A tryptophan near the start of the target chain is the most distinctive residue of this site: it is large and aromatic, with lysines close by in sequence. The target is a helix-turn-helix protein from the Terrabacteria group, possibly one domain of a longer chain. The binder is a 94-residue minibinder with three helices and a C-terminal loop. Structures and effects alike are computed, with no experiment behind them.

The target's sequence: MNWKEAKKIIASDPEVAQALKENEVEYKIIMQVLNARLEKKMTQKDLAVLANTQQANIARLESGKSNPSVNFLSKVAKGLGKKLEIRFV

The starting binder, and the first template: SRKDRIEKIVKLILKFAKYYKEALEEIKEIVKEEEEEEEEEEEIELILLKLDKPQRQFEIAIERLKTLDESNPSKYVSFALNILDYSGIFPDNI

Backbone model:
């Protein structure tokens, strides 16, 4: 069984499909933070310093264990040298 | 049963988690061997960072699935699925 076939089986499960929908925004936020940090070759500690926060807060964000406030996301974006933009589509 | 269905899904994810780890180690060895003569060292370092950093988050998700804190297994299945797909290690025919 190849990955394409396995992915379809996993993603077709009703509970997994619902979890994918429910966690889509959180996952996108996590991946955008992770990708931007990796592109700048920053550790979680490096980003925490630039965002004026603790490393543990960056770790919780990236692991899916937090519900970040808009203010916290704005600080993270500034630490990444980026602007936070939210669109309702 | 629901438990049997979720266990089958977790077994599939763990199978490809093993393939991901094996592929990652193989790529690291190839990149390591080329590092001494490569003039684009910065590009190679970026590739290694992209492979290593998602691996840490993947390991957290897999650990949660193995210990089965029944509070939210499908959330960590969804994260593991997305992380495996993001890795780009599995082409369409593998």

Each mutant is compared with the template, the best design so far, and replaces it only if its predicted binding is better.

What happens if two acidic residues of the binder lose their side chains, with Asp85 to Gly in helix 3 and Asp92 to Gly in the loop? Predicted binding is greatly reduced, and the template stays. In the template, Asp85 hydrogen-bonds to the target's Trp3 and forms a salt bridge with its Lys7, while Asp92 only grazes Asn2 and Lys4. The mutant's own pose is too uncertain to read. Glycine cannot carry the charge that meets Lys7, which probably contributes to the loss, though the two substitutions are not separated.

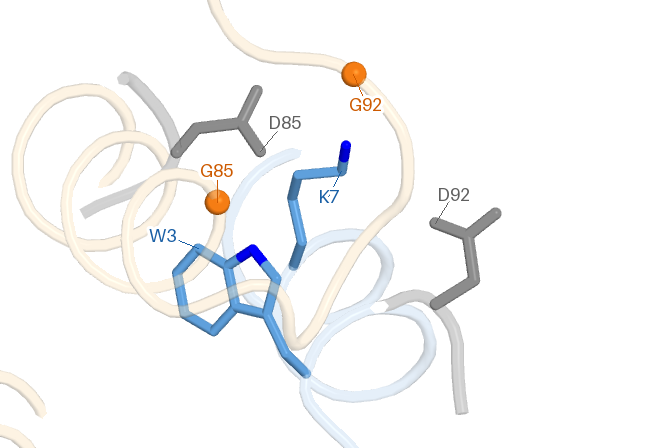
Close-up of Asp85 to Gly and Asp92 to Gly, old side chains gray, new ones orange and the target's Trp3 and Lys7 blue, with the mutant laid onto the template's pose. Dashes in these pictures mark polar contacts in a single prediction; a bond that most other predictions lack is treated as absent in the text.

Can a polar residue in helix 2 give way to a large aromatic one, Gln57 to Phe? Predicted affinity is essentially unchanged, so the template is kept. Gln57 makes a side-chain hydrogen bond to the backbone of the target's Glu62. Phe57 gives that up and lies against Leu34, Asn35 and Leu38 instead. New nonpolar contact may roughly offset the lost hydrogen bond.

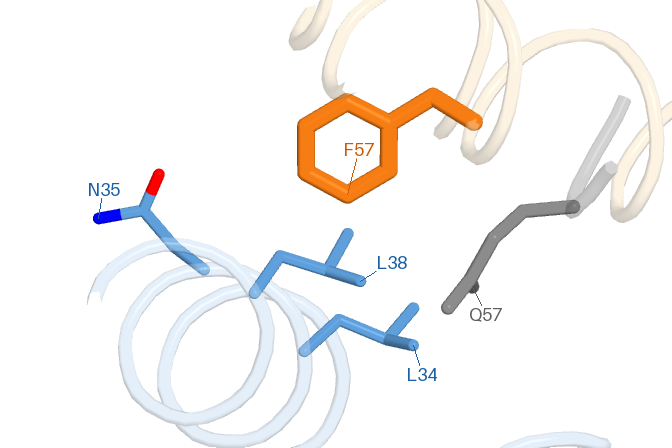
Close-up of Gln57 to Phe beside the target's Leu34, Asn35 and Leu38, with the old binder laid onto the new pose.

Helix 2 also holds two charged residues. What do Glu45 to Val and Lys53 to Met do together? There is no clear predicted gain or loss, and the template stands. Glu45 has only marginal contact with the target's Lys41, and Val45 has none that lasts. At position 53, contact moves from the target's Leu38 to its Leu34. Methionine suits a nonpolar neighbor, but small shifts elsewhere, including a lost hydrogen bond from Lys75 to Gly64, may cancel any benefit.

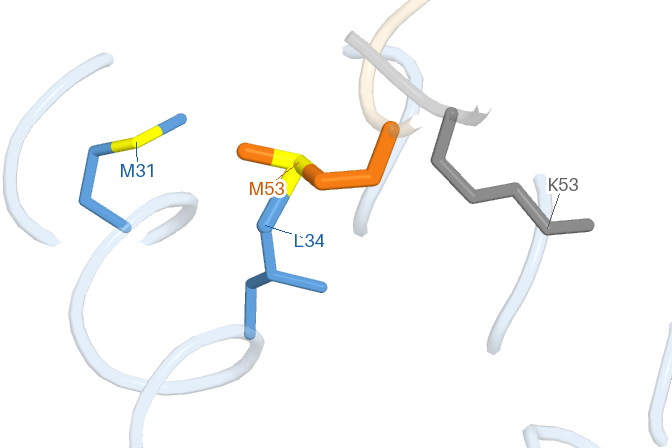
Close-up of Lys53 to Met with the target's Met31 and Leu34, the old binder laid onto the new pose.

Does the negative charge at position 42 of helix 2 matter, if Glu42 to Ala removes it? Predicted binding is unchanged, and the template remains. Neither side chain has a lasting contact with the target, which fits the flat result.

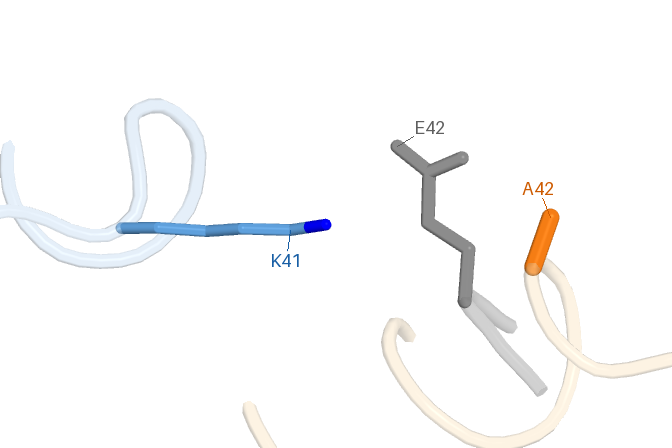
Close-up of Glu42 to Ala, with the target's Lys41.

How does the site take a swap of nonpolar shapes, Phe16 to Met in helix 1 with Leu81 to Phe in helix 3? The mutant shows a predicted loss and is set aside. Phe16 rests on the target's Asn2, Trp3 and Ala6; Leu81 touches Trp3, Lys7, Ile10, Ala11 and Leu20. No reliable pose shows where the new side chains go. All four residues are nonpolar, so size and shape are the likelier issue, but the pair does not reveal which position is to blame.

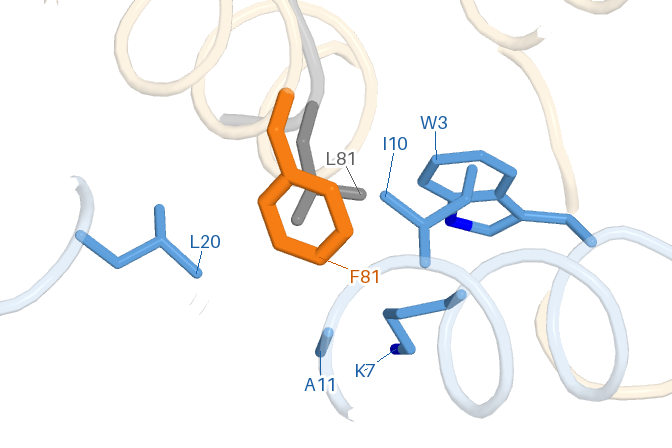
Close-up of Leu81 to Phe, with the target's Trp3, Lys7, Ile10, Ala11 and Leu20.

If Asp85 in helix 3 lies near a tryptophan, would an aromatic partner serve there, as in Asp85 to Trp? Predicted affinity falls sharply, and the template holds. This substitution stands alone, so the loss belongs to position 85. Aspartate pairs with the target's Lys7 and hydrogen-bonds to Trp3; tryptophan is far bulkier and has no charge to offer the lysine, a probable reason for the drop. The mutant's contacts cannot be read with confidence.

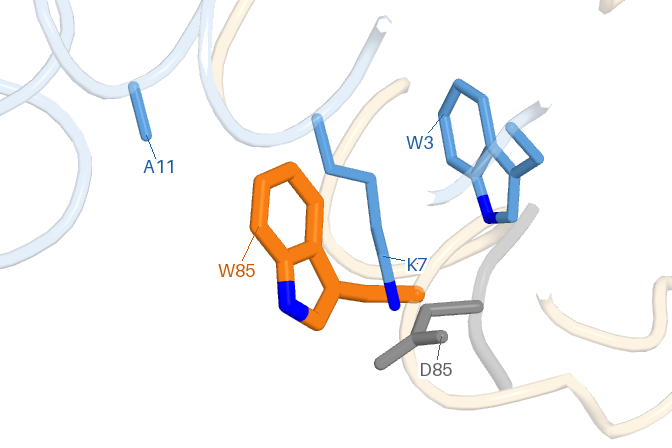
Close-up of Asp85 to Trp, with the target's Trp3, Lys7 and Ala11.

Two neighbors in helix 3 change next: what follows from Ser74 to Asn with Lys75 to Ile? There is a large predicted loss, and the template is retained. Ser74 sits against the target's Glu15. Lys75 touches Asn23, forms a salt bridge with Glu26 and uses its side chain to hydrogen-bond to the backbone of Gly64. Isoleucine can make neither polar link, which plausibly hurts, but Ser74 to Asn may share the blame, and the new pose is unclear.

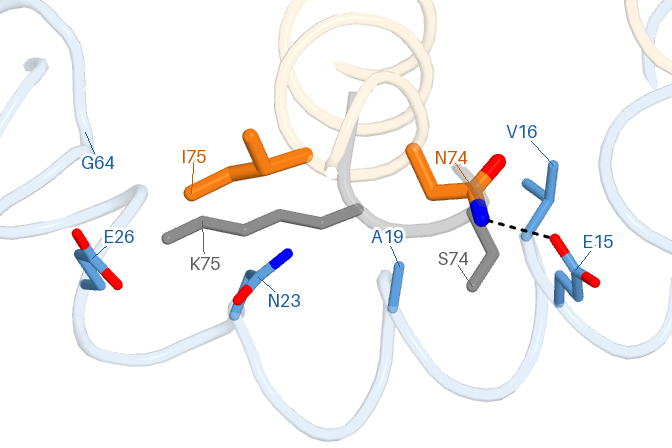
Close-up of Lys75 to Ile and Ser74 to Asn, with the target's Glu15, Val16, Ala19, Asn23, Glu26 and Gly64.

Is a slightly smaller nonpolar residue enough in helix 3, with Leu84 to Val? Predicted binding is reduced, so the template does not change. Leu84 lies against the target's Trp3. Valine is also nonpolar but one carbon shorter, and probably covers the tryptophan less well, though its placement is not predicted confidently.

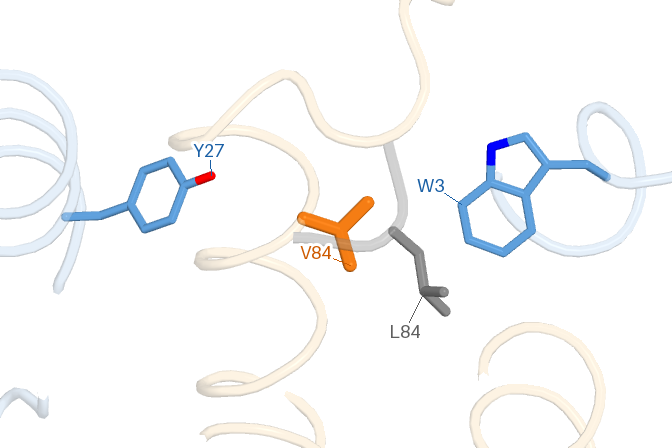
Close-up of Leu84 to Val by the target's Trp3 and Tyr27, with the mutant laid onto the template's pose.

What if helix 1 gains a charge and helix 3 a nonpolar side chain, through Phe16 to Glu and Ser74 to Ile? Predicted affinity drops by a wide margin, and the template survives. Phe16 covers the target's Asn2, Trp3 and Ala6, and Ser74 adjoins Glu15. A charged glutamate is a poor substitute for an aromatic ring beside Trp3, a likely part of the problem. The shared change and uncertain pose leave the role of Ile74 open.

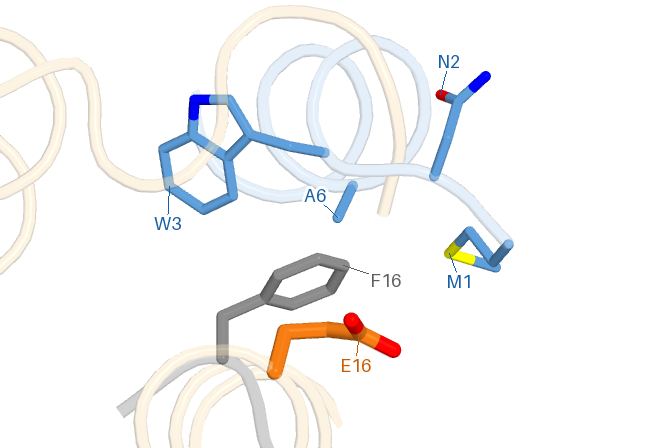
Close-up of Phe16 to Glu by the target's Met1, Asn2, Trp3 and Ala6, with the mutant laid onto the template's pose.

Can residues at the margin matter, as in Glu35 to Leu in helix 1 with Tyr86 to His in helix 3? Predicted binding is improved, and this mutant becomes the template. Yet position 35 has no lasting target contact before or after, and Tyr86 merely brushes the target's Tyr27 and Asn35, a touch His86 gives up. A backbone hydrogen bond between Ile94 and Trp3 also disappears. The contacts do not explain the gain, nor show which substitution brings it.

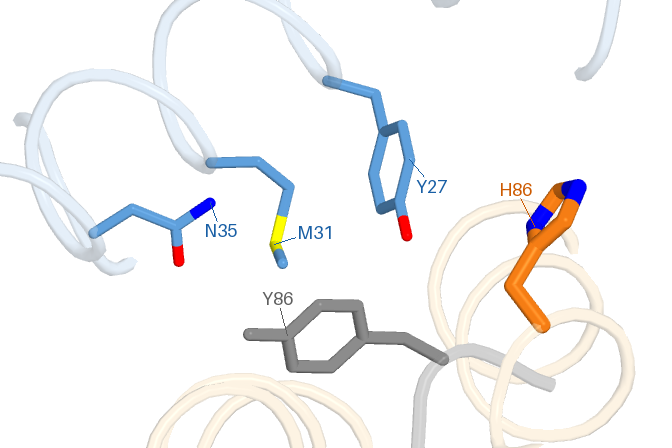
Close-up of Tyr86 to His, with the target's Tyr27, Met31 and Asn35.

On this new template, what do Lys53 to Met in helix 2 and Phe90 to Ile in the loop achieve together? They bring a predicted gain, and the template now carries both. Lys53 had touched the target's Asn35 and Leu38 and paired with Glu39; Met53 loses that salt bridge but reaches Leu34 as well as Asn35 and Leu38. Ile90 keeps the contact with Trp3. Asp92 gains backbone hydrogen bonds to Trp3 and Lys4, while Asp85 loses its hydrogen bond to Trp3. Methionine's nonpolar chain plausibly suits the two leucines, but the credit cannot be divided.

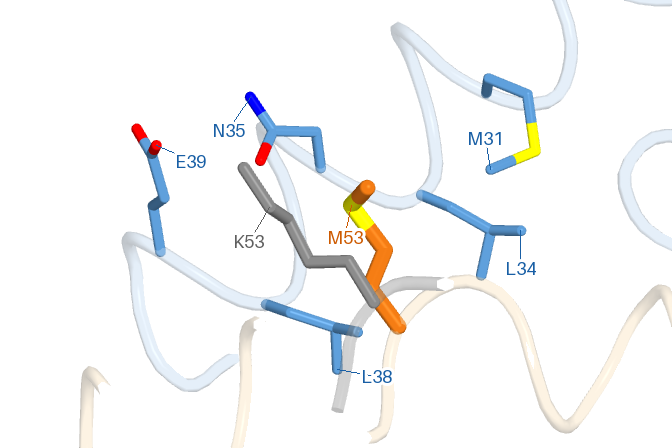
Close-up of Lys53 to Met, with the target's Met31, Leu34, Asn35, Leu38 and Glu39.

Is the new loop residue particular about its shape, if Ile90 to Leu keeps the same atoms but moves the branch? It appears so: predicted affinity falls, and the template keeps Ile90. Both side chains touch the target's Trp3, but with Leu90 the backbone hydrogen bond between Asp92 and Trp3 is gone. Size and polarity are matched, so the difference in branching may be what disturbs the loop.

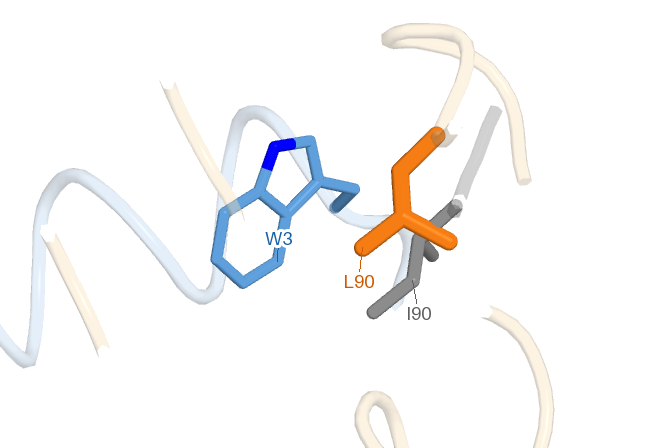
Close-up of Ile90 to Leu, with the target's Trp3.

What comes of trimming helix 1 while enlarging the loop, with Ile9 to Val and Pro91 to Leu? A large predicted loss, and no change of template. Val9 still touches the target's Ile10 and Asp13. Leu91 gains contact with Trp3, where Pro91 had almost none, but Ile90 loses its own and Asp92 loses its backbone hydrogen bond there. Leu91 may be taking Ile90's place on the tryptophan, though the effect of Val9 is not isolated.

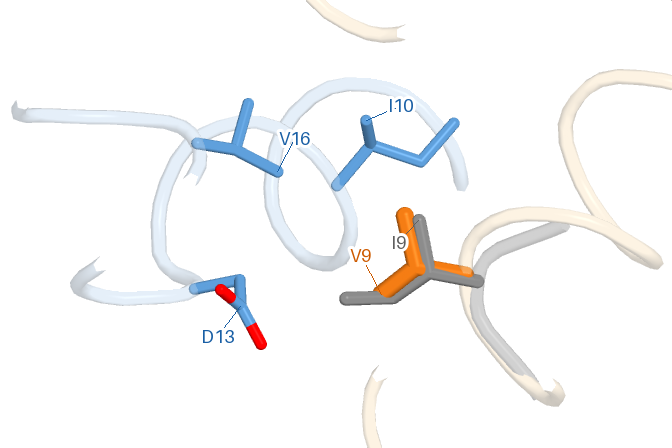
Close-up of Ile9 to Val, with the target's Ile10, Asp13 and Val16.

Could extra nonpolar contact make up for a missing charge in helix 3, in Lys75 to Asn with Ser78 to Ile? Predicted binding is much reduced, and the template stays put. Ile78 keeps Ser78's contacts with the target's Ala19 and Leu20 and adds Asn23 and Tyr27. Asn75, however, has only fleeting contacts and loses both the salt bridge with Glu26 and the hydrogen bond to the backbone of Gly64. Asparagine is shorter and uncharged, a likely handicap, but bulky Ile78 could contribute too.

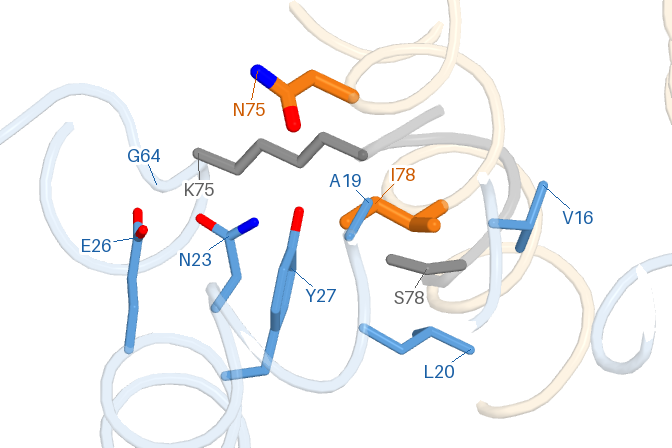
Close-up of Ser78 to Ile and Lys75 to Asn, with the target's Val16, Ala19, Leu20, Asn23, Glu26, Tyr27 and Gly64.

Does a shift of branching matter in helix 1, with Ile13 to Leu? Predicted affinity rises, and Leu13 enters the template. Both residues meet the target's Ile10, a sound nonpolar match, so that contact alone does not explain the gain. Elsewhere, Gln57 regains its hydrogen bond to the backbone of Glu62 and touches Leu34, and Tyr76 hydrogen-bonds to the backbone of Gly64. These may help, but how they follow from Leu13 is unclear.

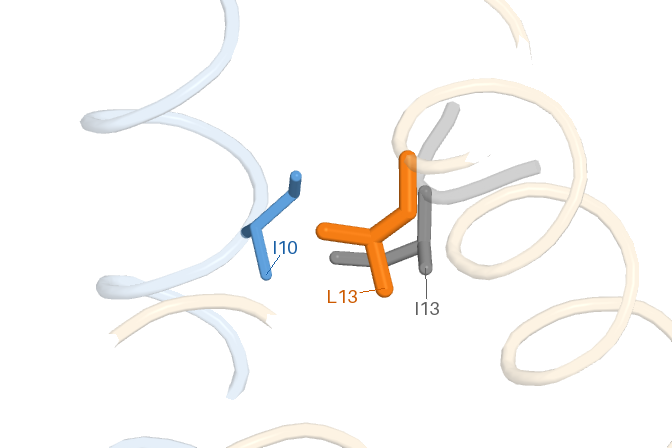
Close-up of Ile13 to Leu, with the target's Ile10.

What happens when Leu46 to Met in helix 2 joins Leu84 to Ile in helix 3? There is a predicted loss, and the template is unchanged. Leu46 touches the target's Glu39, while Met46 has no lasting contact. Ile84 remains against Trp3, but Met53 loses Leu34. Those missing helix 2 contacts may explain part of the result; the share due to Ile84 is unknown.

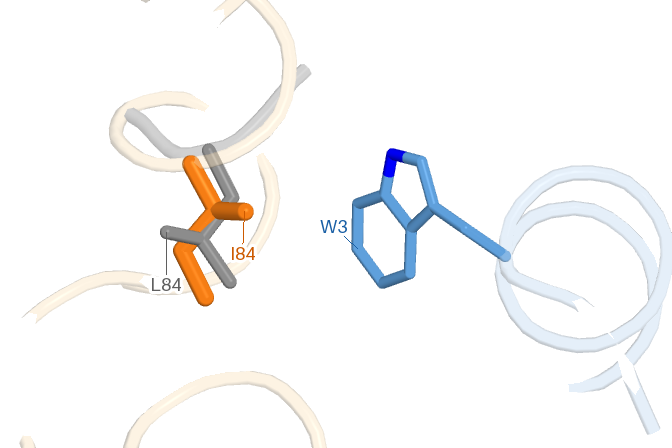
Close-up of Leu84 to Ile, with the target's Trp3.

The best design overall is therefore the template carrying Ile13 to Leu, Glu35 to Leu, Lys53 to Met, Tyr86 to His and Phe90 to Ile. It shows a large predicted gain over the starting binder.

The best binder's sequence: SRKDRIEKIVKLLLKFAKYYKEALEEIKEIVKEELEEEEEEEEIELILLKLDMPQRQFEIAIERLKTLDESNPSKYVSFALNILDHSGIIPDNI

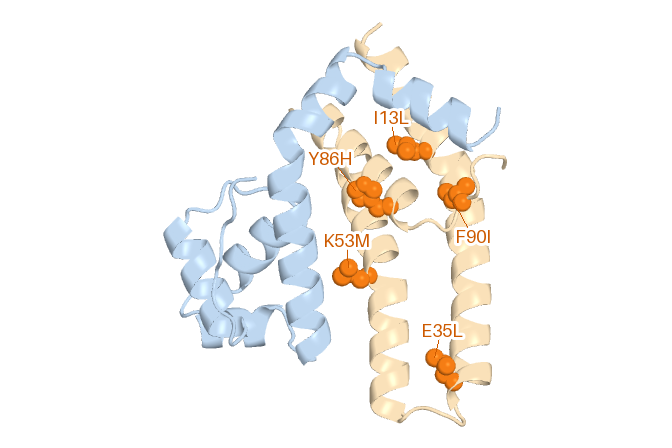
The whole final complex, target pale blue and binder pale orange, with the side chains that differ from the start shown as orange spheres.

What, then, does this target want from a binder? Around its Trp3, the predictions favor nonpolar side chains of the right shape: leucine at binder position 84, where valine alone does worse, and isoleucine at 90, where leucine alone does worse. Phe16 belongs to the same patch, and both mutants that replace it lose, though always with a second substitution. Beside Lys7, the predictions favor a negative charge at position 85; tryptophan alone is strongly disfavored there. Near Glu26 and Gly64, they favor keeping Lys75, since both mutants without it fall far, again in company with other changes.

Along the target's Ile10, leucine is preferred to isoleucine at position 13. Near Leu34 and Leu38, methionine at 53 is acceptable: it appears in one neutral pair and one improved pair, so its own value is unsettled. Positions 42 and 57 tolerate the single changes tried on the starting binder. The gain shared by positions 35 and 86 remains unexplained. The predictions advise against removing the charges that face Lys7 and Glu26, putting a charge in place of Phe16, or assuming that more nonpolar contact will repay a lost salt bridge.